# Changing a minibinder against a Bacillales cobalamin biosynthesis protein

The target is a cobalamin biosynthesis protein from Bacillales, or possibly one domain of it.

Target sequence: MNLSTVSTHFLLCNGNSCTKNGAESVTESMRSTIKSCQLHTQIHTTKTLCNGQCKKGPIVIEYPKGVWYQQMTPELAVDLIQAKRDQKPFIKNRLYTYVNDCFRVEK

Starting binder sequence: GLLDESLSPKEQLIEGIEIARERIESEVRGKGVEEARRILRRFEEMKEDIARRAFSDKEGDQFELFKFYHEFWTSLMELREILRSQ

Folding the sequences together gives this model.
Amino acid sequence: MNLSTVSTHFLLCNGNSCTKNGAESVTESMRSTIKSCQLHTQIHTTKTLCNGQCKKGPIVIEYPKGVWYQQMTPELAVDLIQAKRDQKPFIKNRLYTYVNDCFRVEK
Amino acid sequence: GLLDESLSPKEQLIEGIEIARERIESEVRGKGVEEARRILRRFEEMKEDIARRAFSDKEGDQFELFKFYHEFWTSLMELREILRSQ
Repeated sequence: MNLSTVSTHFLLCNGNSCTKNGAESVTESMRSTIKSCQLHTQIHTTKTLCNGQCKKGPIVIEYPKGVWYQQMTPELAVDLIQAKRDQKPFIKNRLYTYVNDCFRVEK
Repeated sequence: GLLDESLSPKEQLIEGIEIARERIESEVRGKGVEEARRILRRFEEMKEDIARRAFSDKEGDQFELFKFYHEFWTSLMELREILRSQ
């Protein structure tokens, strides 16, 4: 682990329901885009199992921001990473945001 | 990566915290970086807290587990900044 370069970590839900909704393709797309944008030292990903929100999957969670993304697709994963590359916000498909010690539901 | 993808979210977090704690302790050994030591003590507390808790599949329990994920990653970012400024 290189603590001096990592700025963002994504948890990628690959539980049963998320997998049935295409989570492996989201994972592949996100990791491939991180590599092609040369962000692999700054952005790390980890596949996780069930997180309780599988009905709204594929779920992706961004840290340290604490943003949960619902119904992710390979195309949205590309867009998310490109927004990080360009230092622009990505506001599509947010399910929760962690604010003041709680997860707020997004509209 | 830091987290073992074959483990449950609870187990991933406990192991990730321990790996990070050991790596940071090695980096700060022999240095007077008190703020880094405060965060290392907090990592040990979190590991014990998480280990004592049963996180069922219900939504509230999963939110509590992911609050620990949030604290872990924000603390890692704080440690990164502390170590960079040395």

All structures and binding changes described here are computational predictions, not laboratory observations.

## The binding face of helix 3

What does Y69W, in the binder's third helix, do?

It is predicted to boost binding, and it enters the working design. Tyrosine lies against target L11 and Y63, while tryptophan also reaches target H9, suggesting that the larger ring covers this patch better. The pose shifts too: binder Q12 gains hydrogen bonds to target H44 and T46, while binder L3 and E5 leave T46.

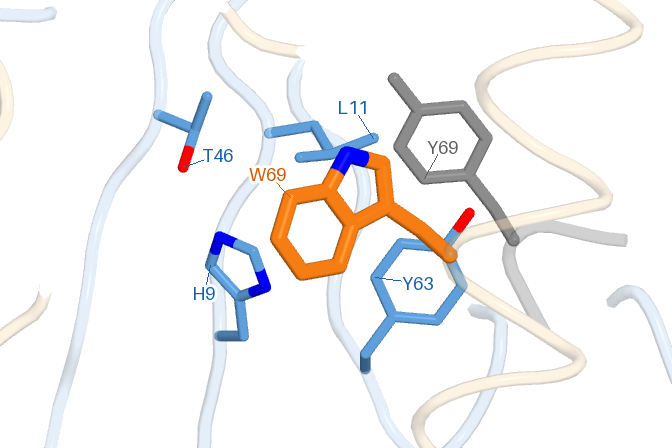
Y69W beside target H9, L11, T46 and Y63, with the old side chain gray, the new one orange and target residues blue. Each close-up shows one of several predicted models, with close polar atoms joined by dashes; the text goes by what most predictions agree on, which may be fewer bonds.

How does W69N fare at the same position?

The modelled interaction gets much weaker, so W69 stays. The binder can no longer be placed reliably on the target. A small polar amide probably cannot replace the broad ring that covers target H9, L11 and Y63.

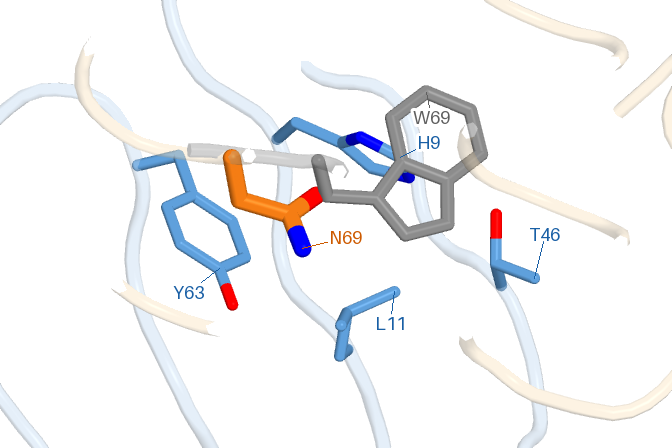
W69N with target H9, L11, T46 and Y63.

What about H70L, one residue along?

This change is predicted to be very harmful and is dropped. Histidine rests against target Y63 and Y98, whereas the leucine variant has no dependable pose. These tyrosines may prefer a flat ring to a branched aliphatic neighbour.

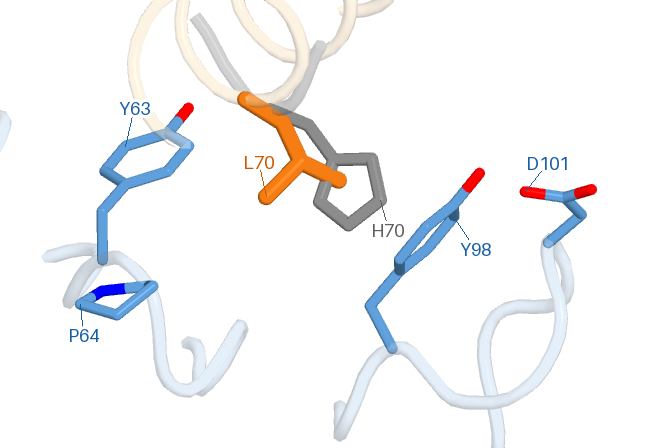
H70L with target Y63, P64, Y98 and D101.

What follows from R80P, late in helix 3?

It is predicted to diminish binding, and R80 remains. Arginine hydrogen-bonds to the backbone of target L3 and V6. Proline makes no lasting contact, and the pose shifts, costing binder Q12 its bonds to target H44 and T46. Proline cannot donate hydrogen bonds and tends to distort helices, either of which could matter.

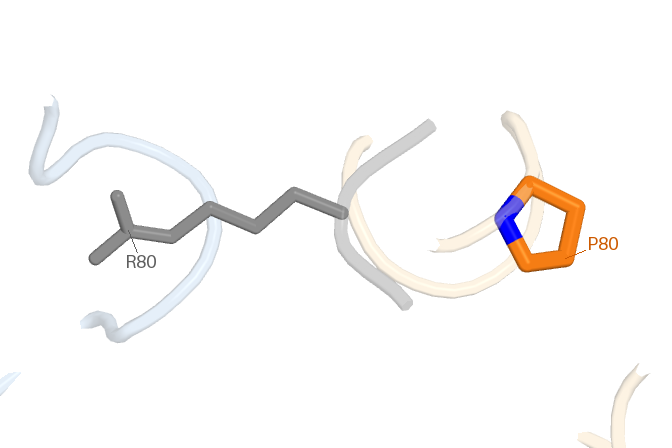
R80P, with the old binder superimposed on the new pose.

How does F66I, earlier in the helix, compare?

The modelled interaction gets stronger, and I66 is carried forward. Phenylalanine contacts target I61, Y63, W68, Y98 and F103. Isoleucine retains I61 and W68 but trades the others for target L11 and N51. A compact hydrophobic side chain may fit this largely nonpolar patch more comfortably.

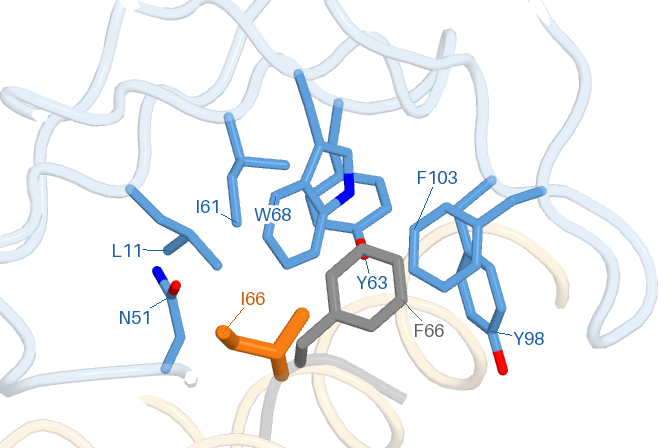
F66I among target L11, N51, I61, Y63, W68, Y98 and F103.

## The N-terminal loop and helix 3

What happens with L3F+F63M?

The pair is predicted to be helpful, and both changes are kept. In the binder's opening loop, L3 touches target M1 and H44, while F3 only brushes target R31 and T45 in this model. In helix 3, flexible M63 preserves phenylalanine's contacts with target W68 and F103. Neither change can be credited separately.

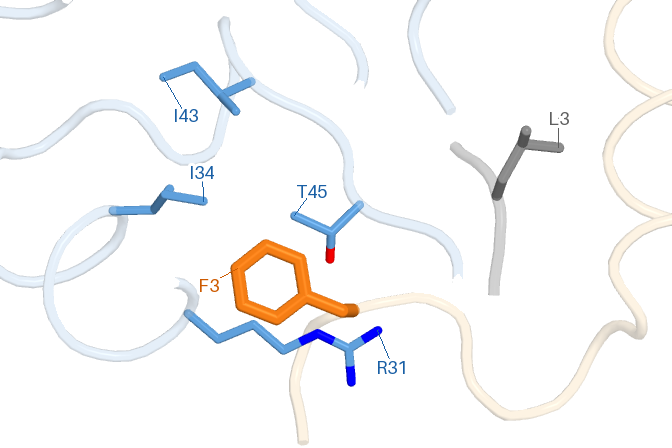
L3F near target R31, I34, I43 and T45, with the old binder superimposed on the new pose.

Where does E15I+W73L lead?

It is predicted to diminish binding sharply and is discarded. Binder position 15, in helix 1, has no persistent target contact either way. Binder W73 spans target V6, H9, Y63 and P64 and hydrogen-bonds to H9, whereas leucine merely touches H9 and Y63. That loss is a plausible cause, though E15I may contribute.

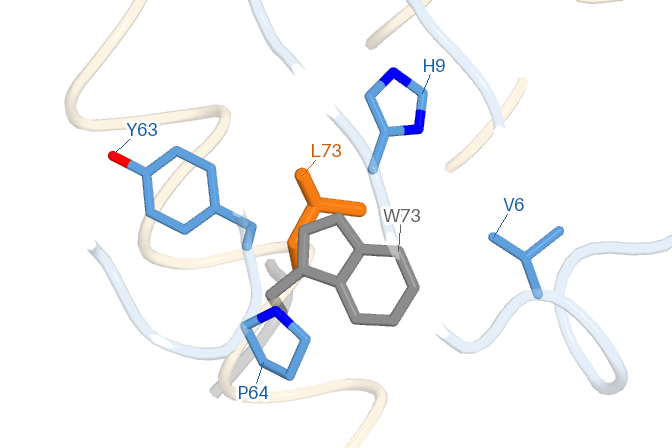
W73L with target V6, H9, Y63 and P64.

What is the effect of M77F, a helical turn further on?

The modelled interaction becomes far weaker, so methionine stays. Both side chains meet target P64, leaving the result unexplained by contacts. A rigid ring may fit poorly where methionine can bend.

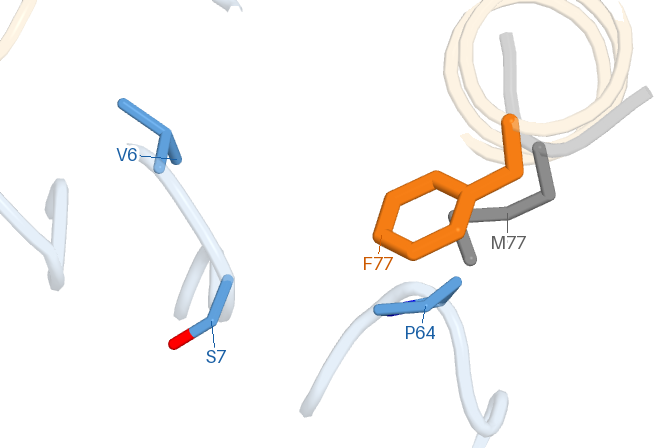
M77F with target V6, S7 and P64.

And F72M, also in helix 3?

It is predicted to be harmful and is not kept. Neither residue holds a contact with the target, but binder P9 leaves target T46 and binder R80 loses its bond to target V6. Phenylalanine may support the interface indirectly through the binder's own fold.

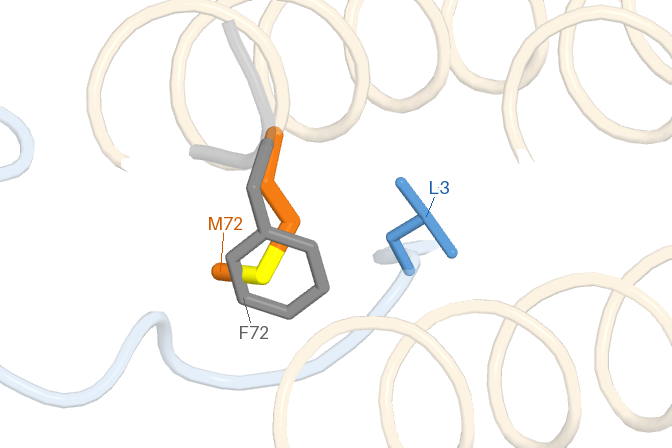
F72M with target L3.

What does W69Y, restoring the starting residue, do now?

The modelled interaction gets weaker, and the working design retains W69. Both rings touch target H9 and L11 here, so the contacts do not distinguish them. The result agrees with the first trial, again suggesting that tryptophan's broader surface matters.

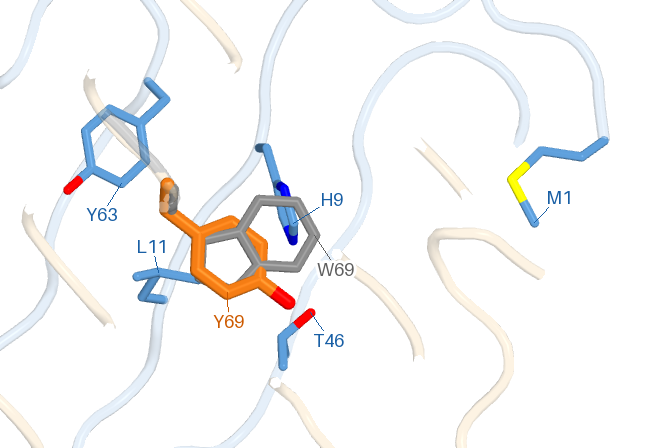
W69Y with target M1, H9, L11, T46 and Y63.

How does the same exchange play out as W73Y?

It is predicted to diminish binding, so W73 stays. Tyrosine keeps the hydrogen bond to target H9 and the contacts with target Y63 and P64, but misses target V6. Tryptophan's reach therefore seems to count as well as its hydrogen bond.

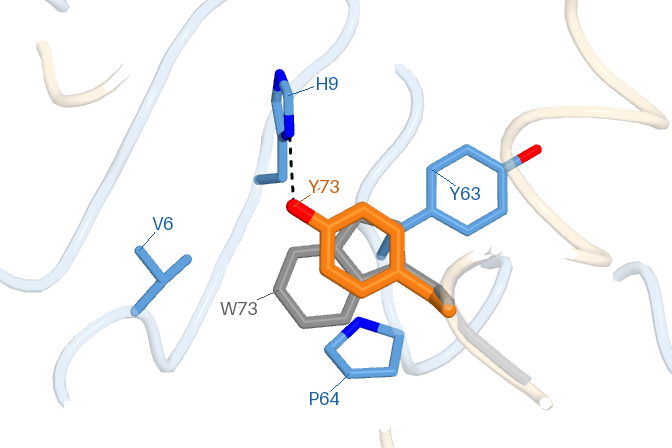
W73Y with target V6, H9, Y63 and P64.

## Helix 1 and the neighbouring helices

What comes of P9A+K67G?

Together they are predicted to boost binding, and both join the working design. In helix 1, proline's contact with target T46 gives way to alanine's faint touch on target T46, K47 and T48. In helix 3, glycine loses lysine's contact with target Y98. Elsewhere, binder R23 reaches target S4 and binder H70 gains a hydrogen bond to target Y63. The benefit may be indirect, and cannot be assigned to either change.

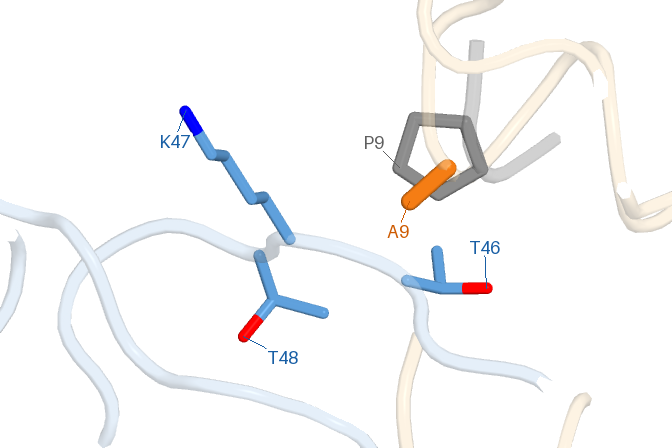
P9A with target T46, K47 and T48.

What does E44Q+L76Y bring?

The pair is predicted to be harmless but offers no gain, and is left out. Binder position 44, in helix 2, makes no stable target contact. At binder position 76, tyrosine leans on target L3 just as leucine does. Binder R80 loses its bonds to the target backbone without an evident net cost, so those bonds alone may not explain the R80P result.

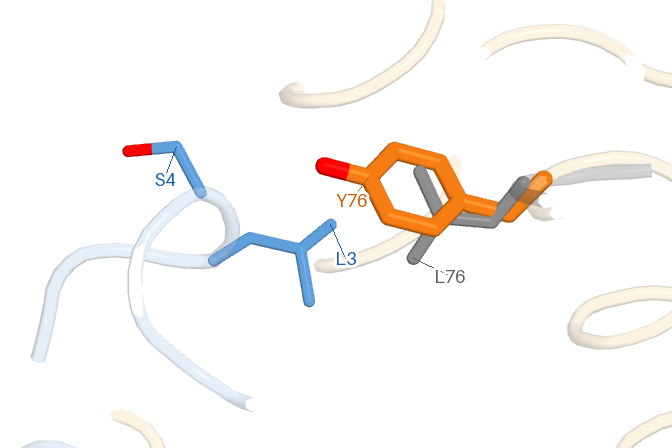
L76Y with target L3 and S4.

How does the binder respond to W69F+H70I?

The modelled interaction weakens greatly, and neither change is adopted. Binder F69 still meets target H9 and L11. Binder I70 keeps target Y63 and Y98 but loses target F103 and the hydrogen bond to Y63. Earlier trials disfavor both a smaller ring at 69 and an aliphatic residue at 70, so both may contribute.

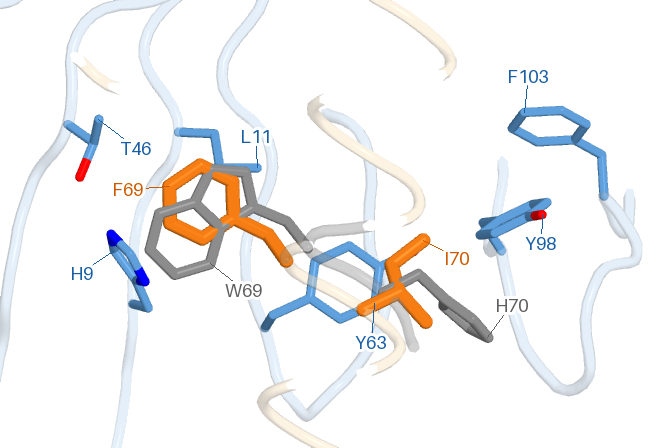
W69F+H70I with target H9, L11, T46, Y63, Y98 and F103.

What about R23T+H70F?

Predicted binding is essentially unchanged, and the working design stands. In helix 1, threonine gives up arginine's contact with target S4 and only grazes target L3. Binder F70 lacks histidine's hydrogen bond but still meets target Y63, Y98 and F103. This suggests that the ring matters more than the bond, although H70F is not tested alone.

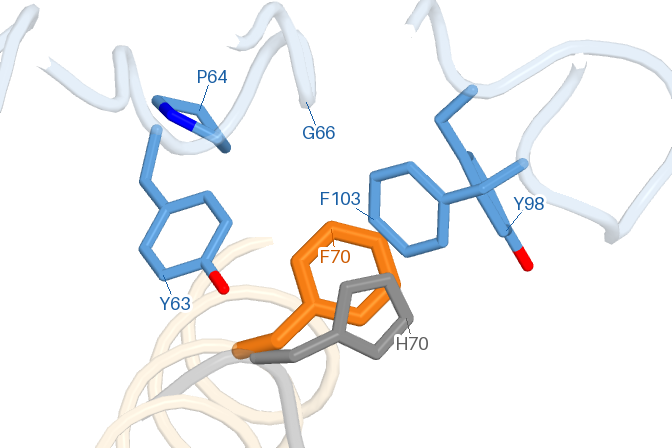
H70F with target Y63, P64, G66, Y98 and F103.

What does reversing a charge with R23E do?

The modelled interaction stays about as strong, and R23 is retained. Glutamate skims target N2, L3 and S4, where arginine rests on S4, and binder L2 gains contacts with target L3 and V6. Charge seems to matter little at this position.

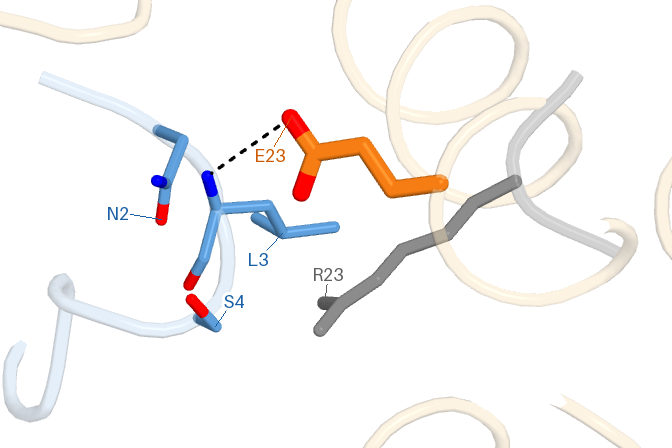
R23E with target N2, L3 and S4.

How does K58R+W73R turn out?

It is predicted to be very harmful and is set aside. In the loop before helix 3, binder position 58 loses only a glancing contact with target C50. Binder R73 still touches target H9 and Y63, but loses target V6, P64 and the hydrogen bond to H9. A flexible, charged chain probably replaces tryptophan poorly, though this trial does not isolate it.

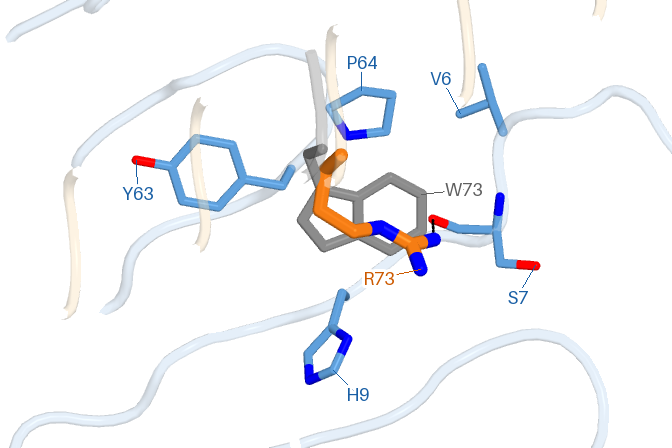
W73R with target V6, S7, H9, Y63 and P64.

## The interface as a whole

The best design carries L3F+P9A+F63M+F66I+K67G+Y69W, and its modelled interaction is far stronger than that of the starting binder.

Final sequence: GLFDESLSAKEQLIEGIEIARERIESEVRGKGVEEARRILRRFEEMKEDIARRAFSDKEGDQMELIGFWHEFWTSLMELREILRSQ

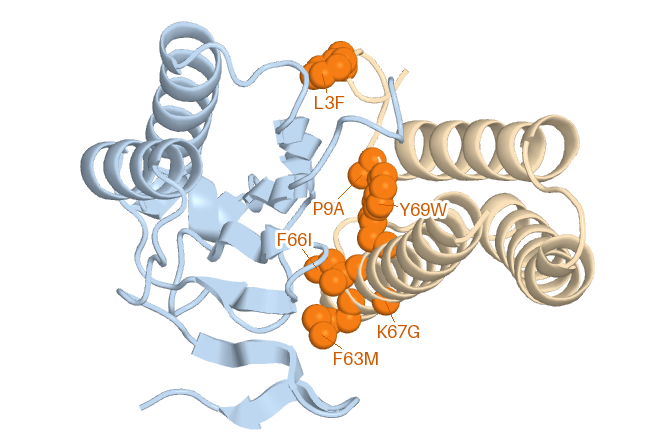
The final complex, with the target pale blue, the binder pale orange and side chains that differ from the start as orange spheres.

What does this target want from a binder?

The predictions favor a hydrophobic, ring-rich face on helix 3. Position 66 suits compact isoleucine against target L11, N51, I61 and W68. Tryptophan is the best residue tried at 69, against target H9 and L11, and at 73, where it extends from target V6 to P64 and bonds to H9. Position 70 appears to need a ring, histidine or possibly phenylalanine, beside target Y63, Y98 and F103.

Around this core, the favored design places flexible M77 against target P64, M63 against target N51 and W68, and L76 against target L3. Binder R80 hydrogen-bonds to the target's N-terminal backbone, and binder Q12 to target H44 and T46. Binder positions 23 and 76 seem tolerant of the changes tried.

The predictions argue against smaller residues at 69, replacing W73, branched aliphatic residues at 70, phenylalanine at 77 and proline at 80. They also favor phenylalanine over methionine at 72, even without a lasting target contact.